Student: The target is a bacterial HTH arsR-type domain-containing protein: MIKSTAQQFPLSESQIALIARALADSRRFRILIQIGDSEQALPCAEVLKVHPVSAATVSHHTKELERAGLIATLREGKYASFMIQREVLHAYARQLMQI

The starting binder is a nanobody: QVQLVESGGGLVQPGGSLRLSCAASGFTFQISSMNWVRQPPGKGLEWVSGIFAGGGITTYADSVEGRFTIIRDNDKKMVYLQMTSLKTEDTAVYYCAKDKKGSSSSSWGTIVLESEGQGTQVTVSS

Here is the predicted structure of the unmutated complex.
Amino acid sequence: MIKSTAQQFPLSESQIALIARALADSRRFRILIQIGDSEQALPCAEVLKVHPVSAATVSHHTKELERAGLIATLREGKYASFMIQREVLHAYARQLMQI
Amino acid sequence: QVQLVESGGGLVQPGGSLRLSCAASGFTFQISSMNWVRQPPGKGLEWVSGIFAGGGITTYADSVEGRFTIIRDNDKKMVYLQMTSLKTEDTAVYYCAKDKKGSSSSSWGTIVLESEGQGTQVTVSS
Repeated sequence: MIKSTAQQFPLSESQIALIARALADSRRFRILIQIGDSEQALPCAEVLKVHPVSAATVSHHTKELERAGLIATLREGKYASFMIQREVLHAYARQLMQI
Repeated sequence: QVQLVESGGGLVQPGGSLRLSCAASGFTFQISSMNWVRQPPGKGLEWVSGIFAGGGITTYADSVEGRFTIIRDNDKKMVYLQMTSLKTEDTAVYYCAKDKKGSSSSSWGTIVLESEGQGTQVTVSS
């Protein structure tokens, strides 16, 4: 039996600050856009193909996005893939709109 | 096929503690936000707590904040709800729920939560 309810998730002031800092870097933001354009978890290899930066730089940016909650990482063997967490992004946007 | 199996409920005294468990299968657990919802006797569902897939971010209803802790284990595909300082008002059937991906055409910033399991009964009574 499926039961459903609608929910809005509140973010703390510290979570809002962490998200804002993660979004402030233009390369990191473009990586987030690429991840969000994918219907499925986006392989790390696909990020490396699009952005002219080292694998270490991609790793740094994706870790910052993950720390802020904006993406989740799916690990399958040696491969990592990234999935945008729209519920976090939407909660952040909603709270900004309430200012 | 999505399956969520709740366990760990029981009868406890006010002030007592319980830990609920939820075993998940049939979807990509690592990238899904997970939640607990409850249905008190004769009432509708109310949201209790959520944990996002990224960053370990947790959220709580005002009525349980400070008393309940939501935890996830991605390796085991488990979600837990550690409940302490239980009150008679916490009596309910507790359900594990996931967000309904691809159906977020509802209100901006609102997530539809779906529970699939039978739930686990928590009864707090002296």

How does it sit on the target?

Tutor: All structures and binding outcomes here are computed, not measured. Numbering runs sequentially along each chain, without an antibody scheme. The binder's Glu114 and Glu116 rest against target Ile2, while its Ile111, Leu113 and Ser115 pair backbone to backbone with target Gln7, Thr5 and Lys3. Binder Trp47 and Phe52 gather around target Phe9, Ile31 lies on the target's strands, and Trp108 meets its last helix. This is our first template, which a mutant replaces only by coming out ahead.

Student: What happens with A53Q/L113S?

Tutor: Computed binding goes down sharply, and no reliable pose emerges. Ala53 only grazes target Ala72 and Gln85, while Leu113 lies against target Thr5 and Gln7. Glutamine may crowd the first site, or serine may underfill the second, but the effects can't be separated.

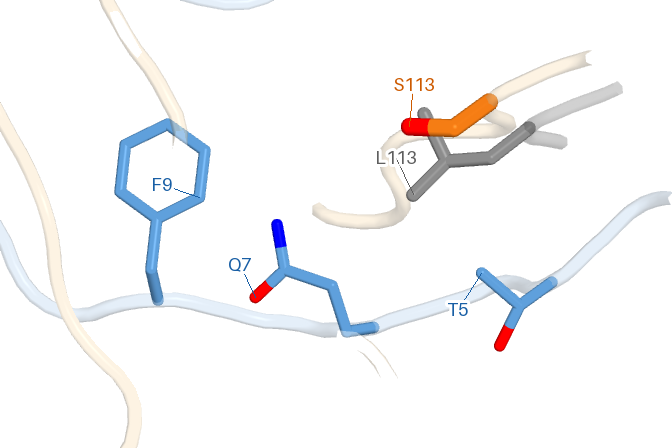
L113S beside target Thr5, Gln7 and Phe9, with the old side chain gray, the new one orange and target residues blue. These views use one predicted model apiece and draw its polar contacts as dashes; a bond that most other predictions lack is treated as absent in the text.

Student: And G55S?

Tutor: It comes out far behind in the prediction. Gly55 hydrogen-bonds backbone to backbone with target Glu66, whereas the mutant can't be placed with confidence. Glycine allows backbone shapes that other residues resist, and this loop may need one.

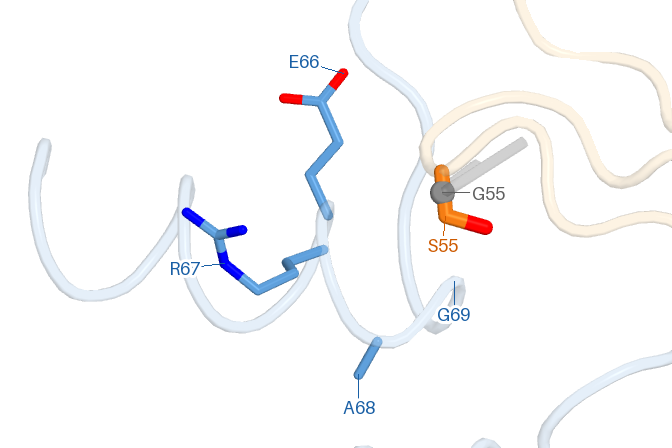
G55S with target Glu66, Arg67, Ala68 and Gly69.

Student: What about G54R/S115N?

Tutor: This mutant also falls far behind, with no dependable pose. Gly54 lightly touches target residues including Gly69 and Ile71, and Ser115 pairs with target Lys3. Arginine may be too bulky there, though either mutation could be responsible.

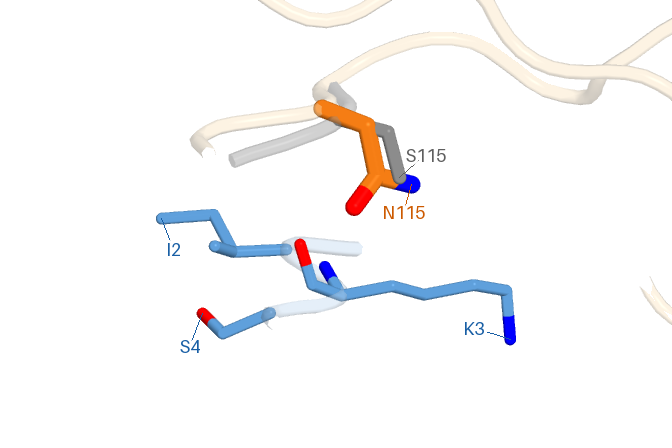
S115N laid onto the template's pose, near target Ile2, Lys3 and Ser4.

Student: How does I111E fare?

Tutor: Computed binding goes up, and this becomes the template. Like isoleucine, Glu111 bonds to the backbone of target Gln7 and lies against Phe9 and Glu87. Elsewhere, the backbone of binder Thr58 gains a hydrogen bond to target Gln15. The local contacts don't explain the gain, especially with two acidic residues now neighbors.

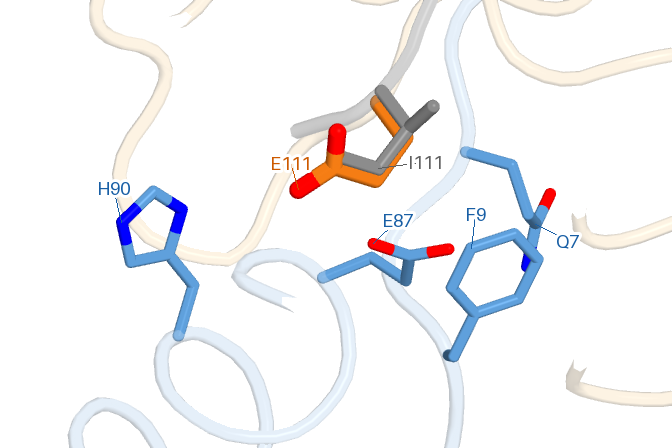
I111E among target Gln7, Phe9, Glu87 and His90.

Student: What does G55N do?

Tutor: It comes out behind the new template. Asn55 touches target Arg67 and Gly69 and hydrogen-bonds to the Arg67 backbone, but glycine's bond to target Glu66 is gone. That appears to be a poor exchange.

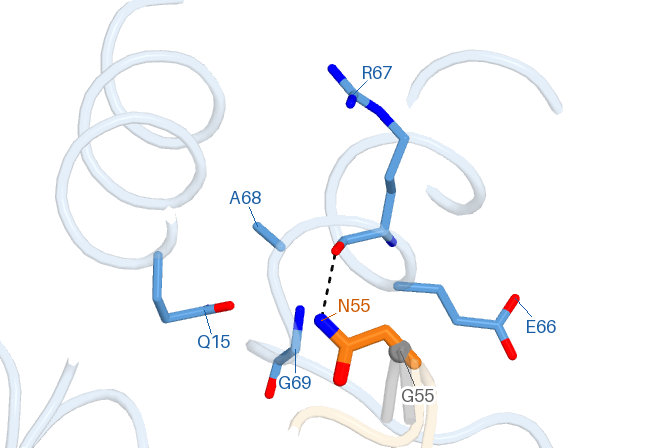
G55N with target Gln15 and Glu66 through Gly69.

Student: And T28S/A53D?

Tutor: Computed binding drops steeply, leaving the pose uncertain. Thr28 rests on target Leu74, and serine lacks its methyl group. Aspartate brings a charge where the small Ala53 sat. Either could hurt, and neither is tested alone.

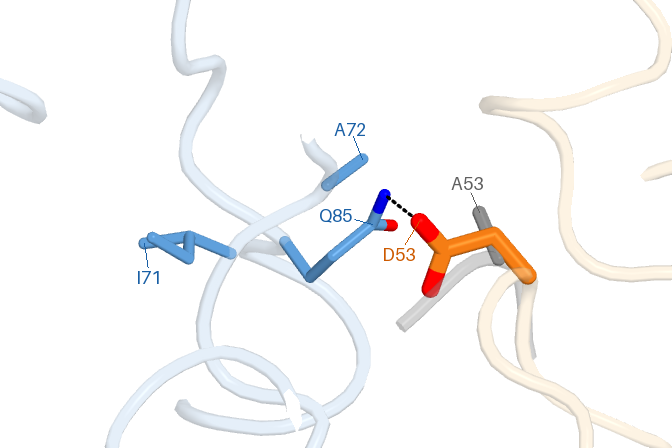
A53D near target Ile71, Ala72 and Gln85.

Student: How about G55R?

Tutor: The prediction puts it far behind. Arg55 leans on target Glu66 and Arg67 without glycine's backbone bond. Any attraction to the glutamate apparently fails to compensate.

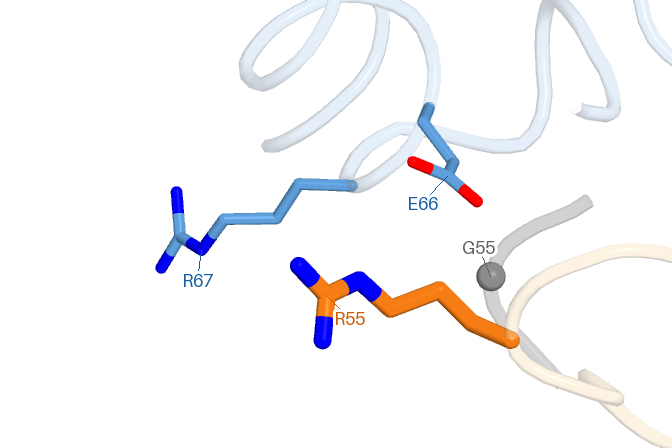
G55R beside target Glu66 and Arg67.

Student: What comes of G109V?

Tutor: A large fall in computed binding, with no trustworthy pose. Gly109 skims both the target's Gln7 to Phe9 stretch and its helical His90 and Arg94. A branched side chain may not fit between them.

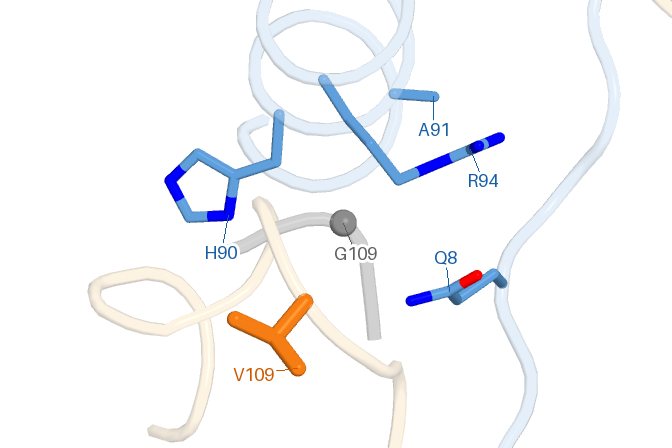
G109V laid onto the template's pose, with target Gln8, His90, Ala91 and Arg94.

Student: And G55T?

Tutor: It lands far behind, without a settled pose. Serine, asparagine, arginine and threonine all trail glycine, suggesting that the backbone bond to target Glu66 depends on having no side chain here.

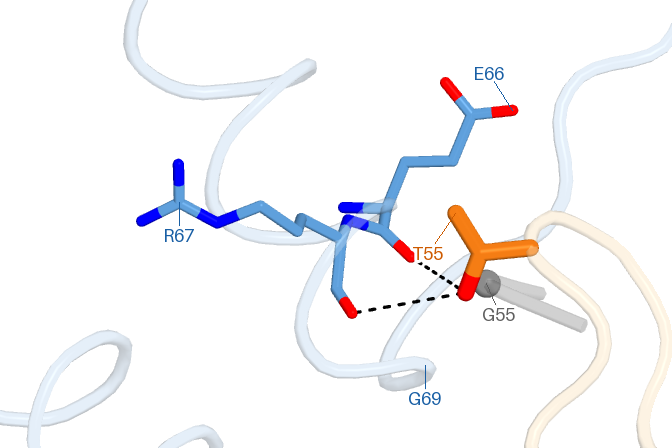
G55T near target Glu66, Arg67 and Gly69.

Student: What does E114Y do?

Tutor: Computed binding goes down a long way. Tyr114 keeps the contact with target Ile2 and adds Ser4, but binder Thr110 loses its hydrogen bond to target Gln8. The ring may disturb how this stretch lies along the target.

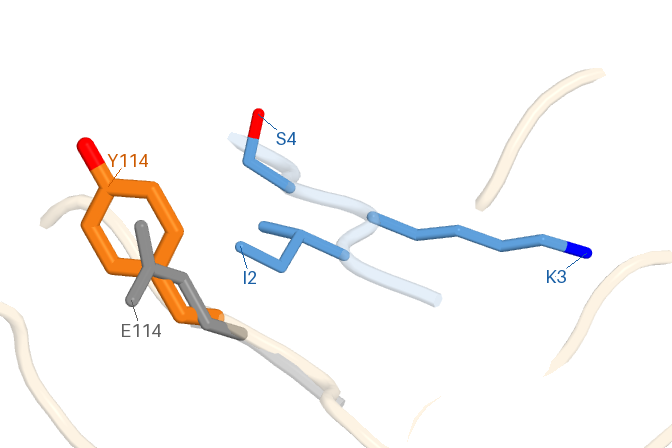
E114Y beside target Ile2, Lys3 and Ser4.

Student: And L113I/E114D?

Tutor: That pair comes out behind. Ile113 keeps its backbone bond to target Thr5, but its packing shifts from Thr5 and Gln7 to Gln7 and Phe9. Asp114 still touches target Ile2 and adds a hydrogen bond to Ser4. Binder Trp47 and Phe52 lose contact with target Pro10 and Leu11, which may outweigh the polar gains.

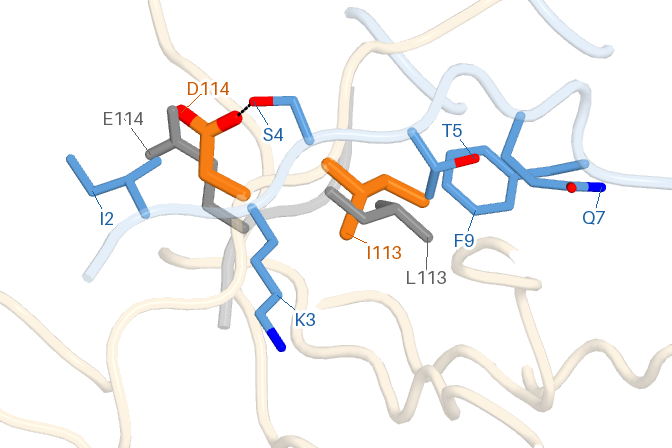
L113I/E114D along target Ile2 through Thr5, Gln7 and Phe9.

Student: What about K101F?

Tutor: It is far behind in the prediction. Neither side chain holds a steady target contact. Binder Thr58 loses its bond to target Gln15 and binder Trp108 gains contact with target Met97, which hardly explains so large a drop.

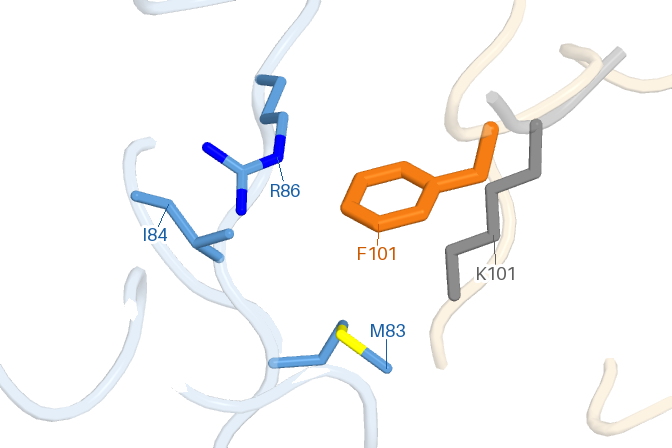
K101F with target Met83, Ile84 and Arg86.

Student: How does I31F/T110D do?

Tutor: Computed binding goes down. Phe31 adds target Ala41, Thr73 and Leu74 to isoleucine's Ala72 and Met83 in this template. Asp110, however, gives up threonine's contact with target Ala6 and hydrogen bond to Gln8. That loss may dominate, though neither mutation is isolated.

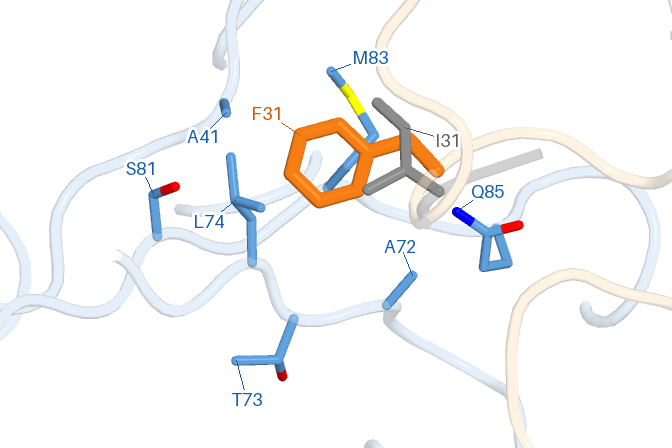
I31F among target Ala41, Ala72, Thr73, Leu74 and Met83.

Student: And I57N?

Tutor: It comes out far ahead and joins I111E in the template. Asn57 keeps isoleucine's contact with target Gln15 and adds a hydrogen bond to the backbone of target Arg67. Its amide probably satisfies a polar group that a hydrocarbon cannot. Asn55 reaches that backbone too, but here Gly55 is preserved.

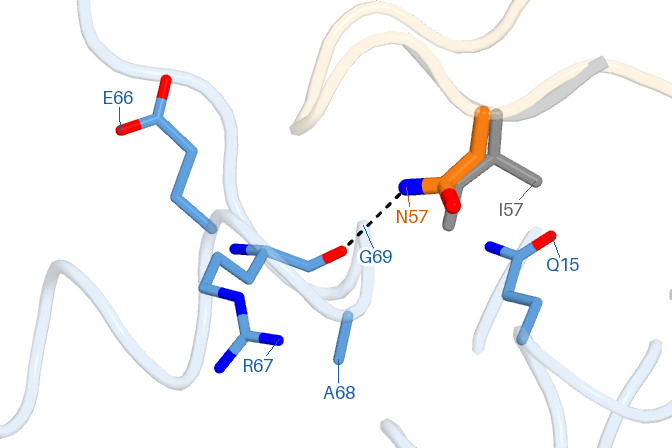
I57N with target Gln15 and Glu66 through Gly69.

Student: What happens with S33H?

Tutor: Computed binding falls sharply. His33 retains serine's hydrogen bond to target Glu87 and adds one to Gln85. Meanwhile binder Ile31 loses its backbone bond to that glutamine, and binder Thr28 and Asn35 lose target Leu74 and Phe9. The larger ring seems to displace its neighbors.

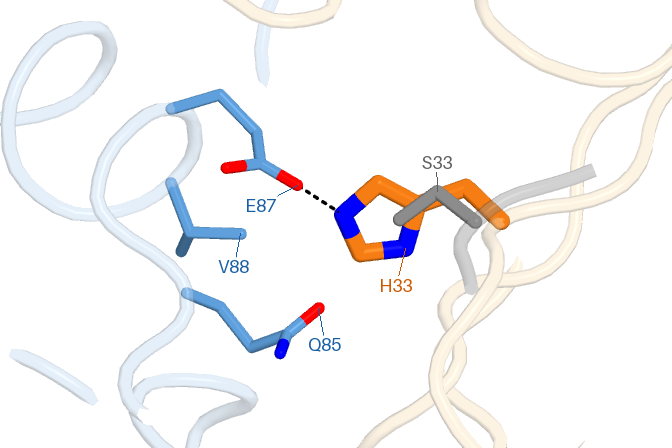
S33H beside target Gln85, Glu87 and Val88.

Student: How about S32T/S107P?

Tutor: This mutant comes out ahead, so both mutations enter the template. Neither serine has a steady target contact, nor does Thr32. Pro107 nestles against target His90, Ala93 and Arg94, and its backbone hydrogen-bonds to Arg94. Binder Ser104 also gains contact with target Arg86. Proline may steady the loop against this helix, but Thr32 could contribute indirectly.

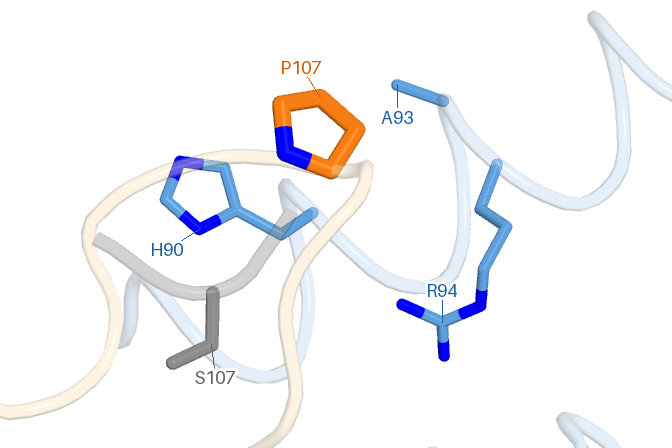
S107P by target His90, Ala93 and Arg94, with the old binder laid onto the new pose.

Student: And S106Q?

Tutor: The prediction places it behind. Ser106 brushes target His90, while Gln106 finds no lasting partner. Binder Pro107 loses its packing against target His90 and Ala93, and binder Ser104 leaves target Arg86, so the loop probably shifts.

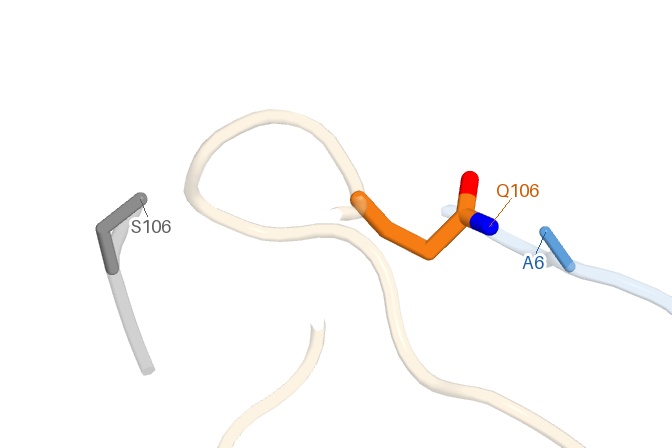
S106Q with target Ala6, the old binder laid onto the new pose.

Student: What does E111I do?

Tutor: Computed binding goes down heavily. Both residues contact target Gln7, Phe9 and Glu87 alike, but with isoleucine restored, binder Ser104 loses its contact with target Arg86 and its hydrogen bond to His90. Glutamate is favored in both backgrounds, perhaps through an effect on loop shape.

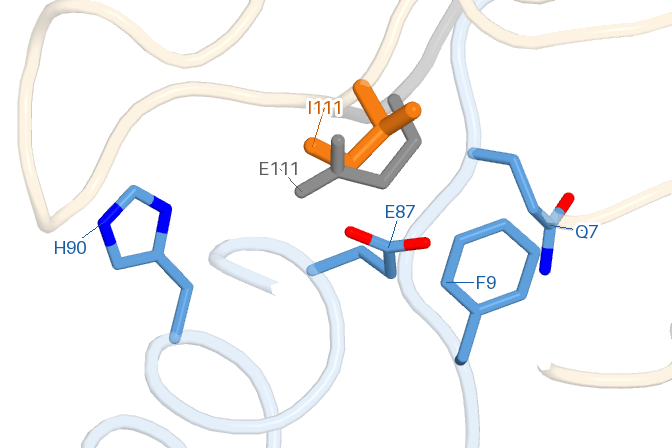
E111I among target Gln7, Phe9, Glu87 and His90.

Student: Which design is best overall?

Tutor: The template carrying S32T/I57N/S107P/I111E, which has a confidently predicted interface and comes out far ahead of the start: QVQLVESGGGLVQPGGSLRLSCAASGFTFQITSMNWVRQPPGKGLEWVSGIFAGGGNTTYADSVEGRFTIIRDNDKKMVYLQMTSLKTEDTAVYYCAKDKKGSSSSPWGTEVLESEGQGTQVTVSS

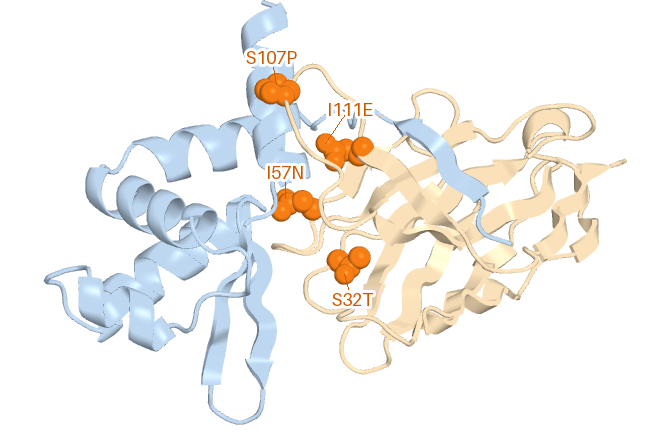
The final complex, with the target pale blue, the binder pale orange and side chains that differ from the start as orange spheres.

Student: So what does this target want from a binder?

Tutor: The predictions favor backbone pairing from binder positions 111, 113 and 115 to the target's N-terminal strand, with glutamate at 111 and Leu113 and Glu114 retained. They keep the aromatic Trp47 and Phe52 around target Phe9, the nonpolar Ile31 on the target's strands, and the small, polar Ser33 at target Glu87. They also favor an amide at 57 to reach the backbone of target Arg67, and Pro107, tested only alongside Thr32, against the last helix.

They disfavor replacing Gly55 or Gly109, and the larger side chains tried at 33, 101, 106 and 114. Extra contacts at a mutated position often accompany losses elsewhere, so judge each mutation across the whole predicted interface.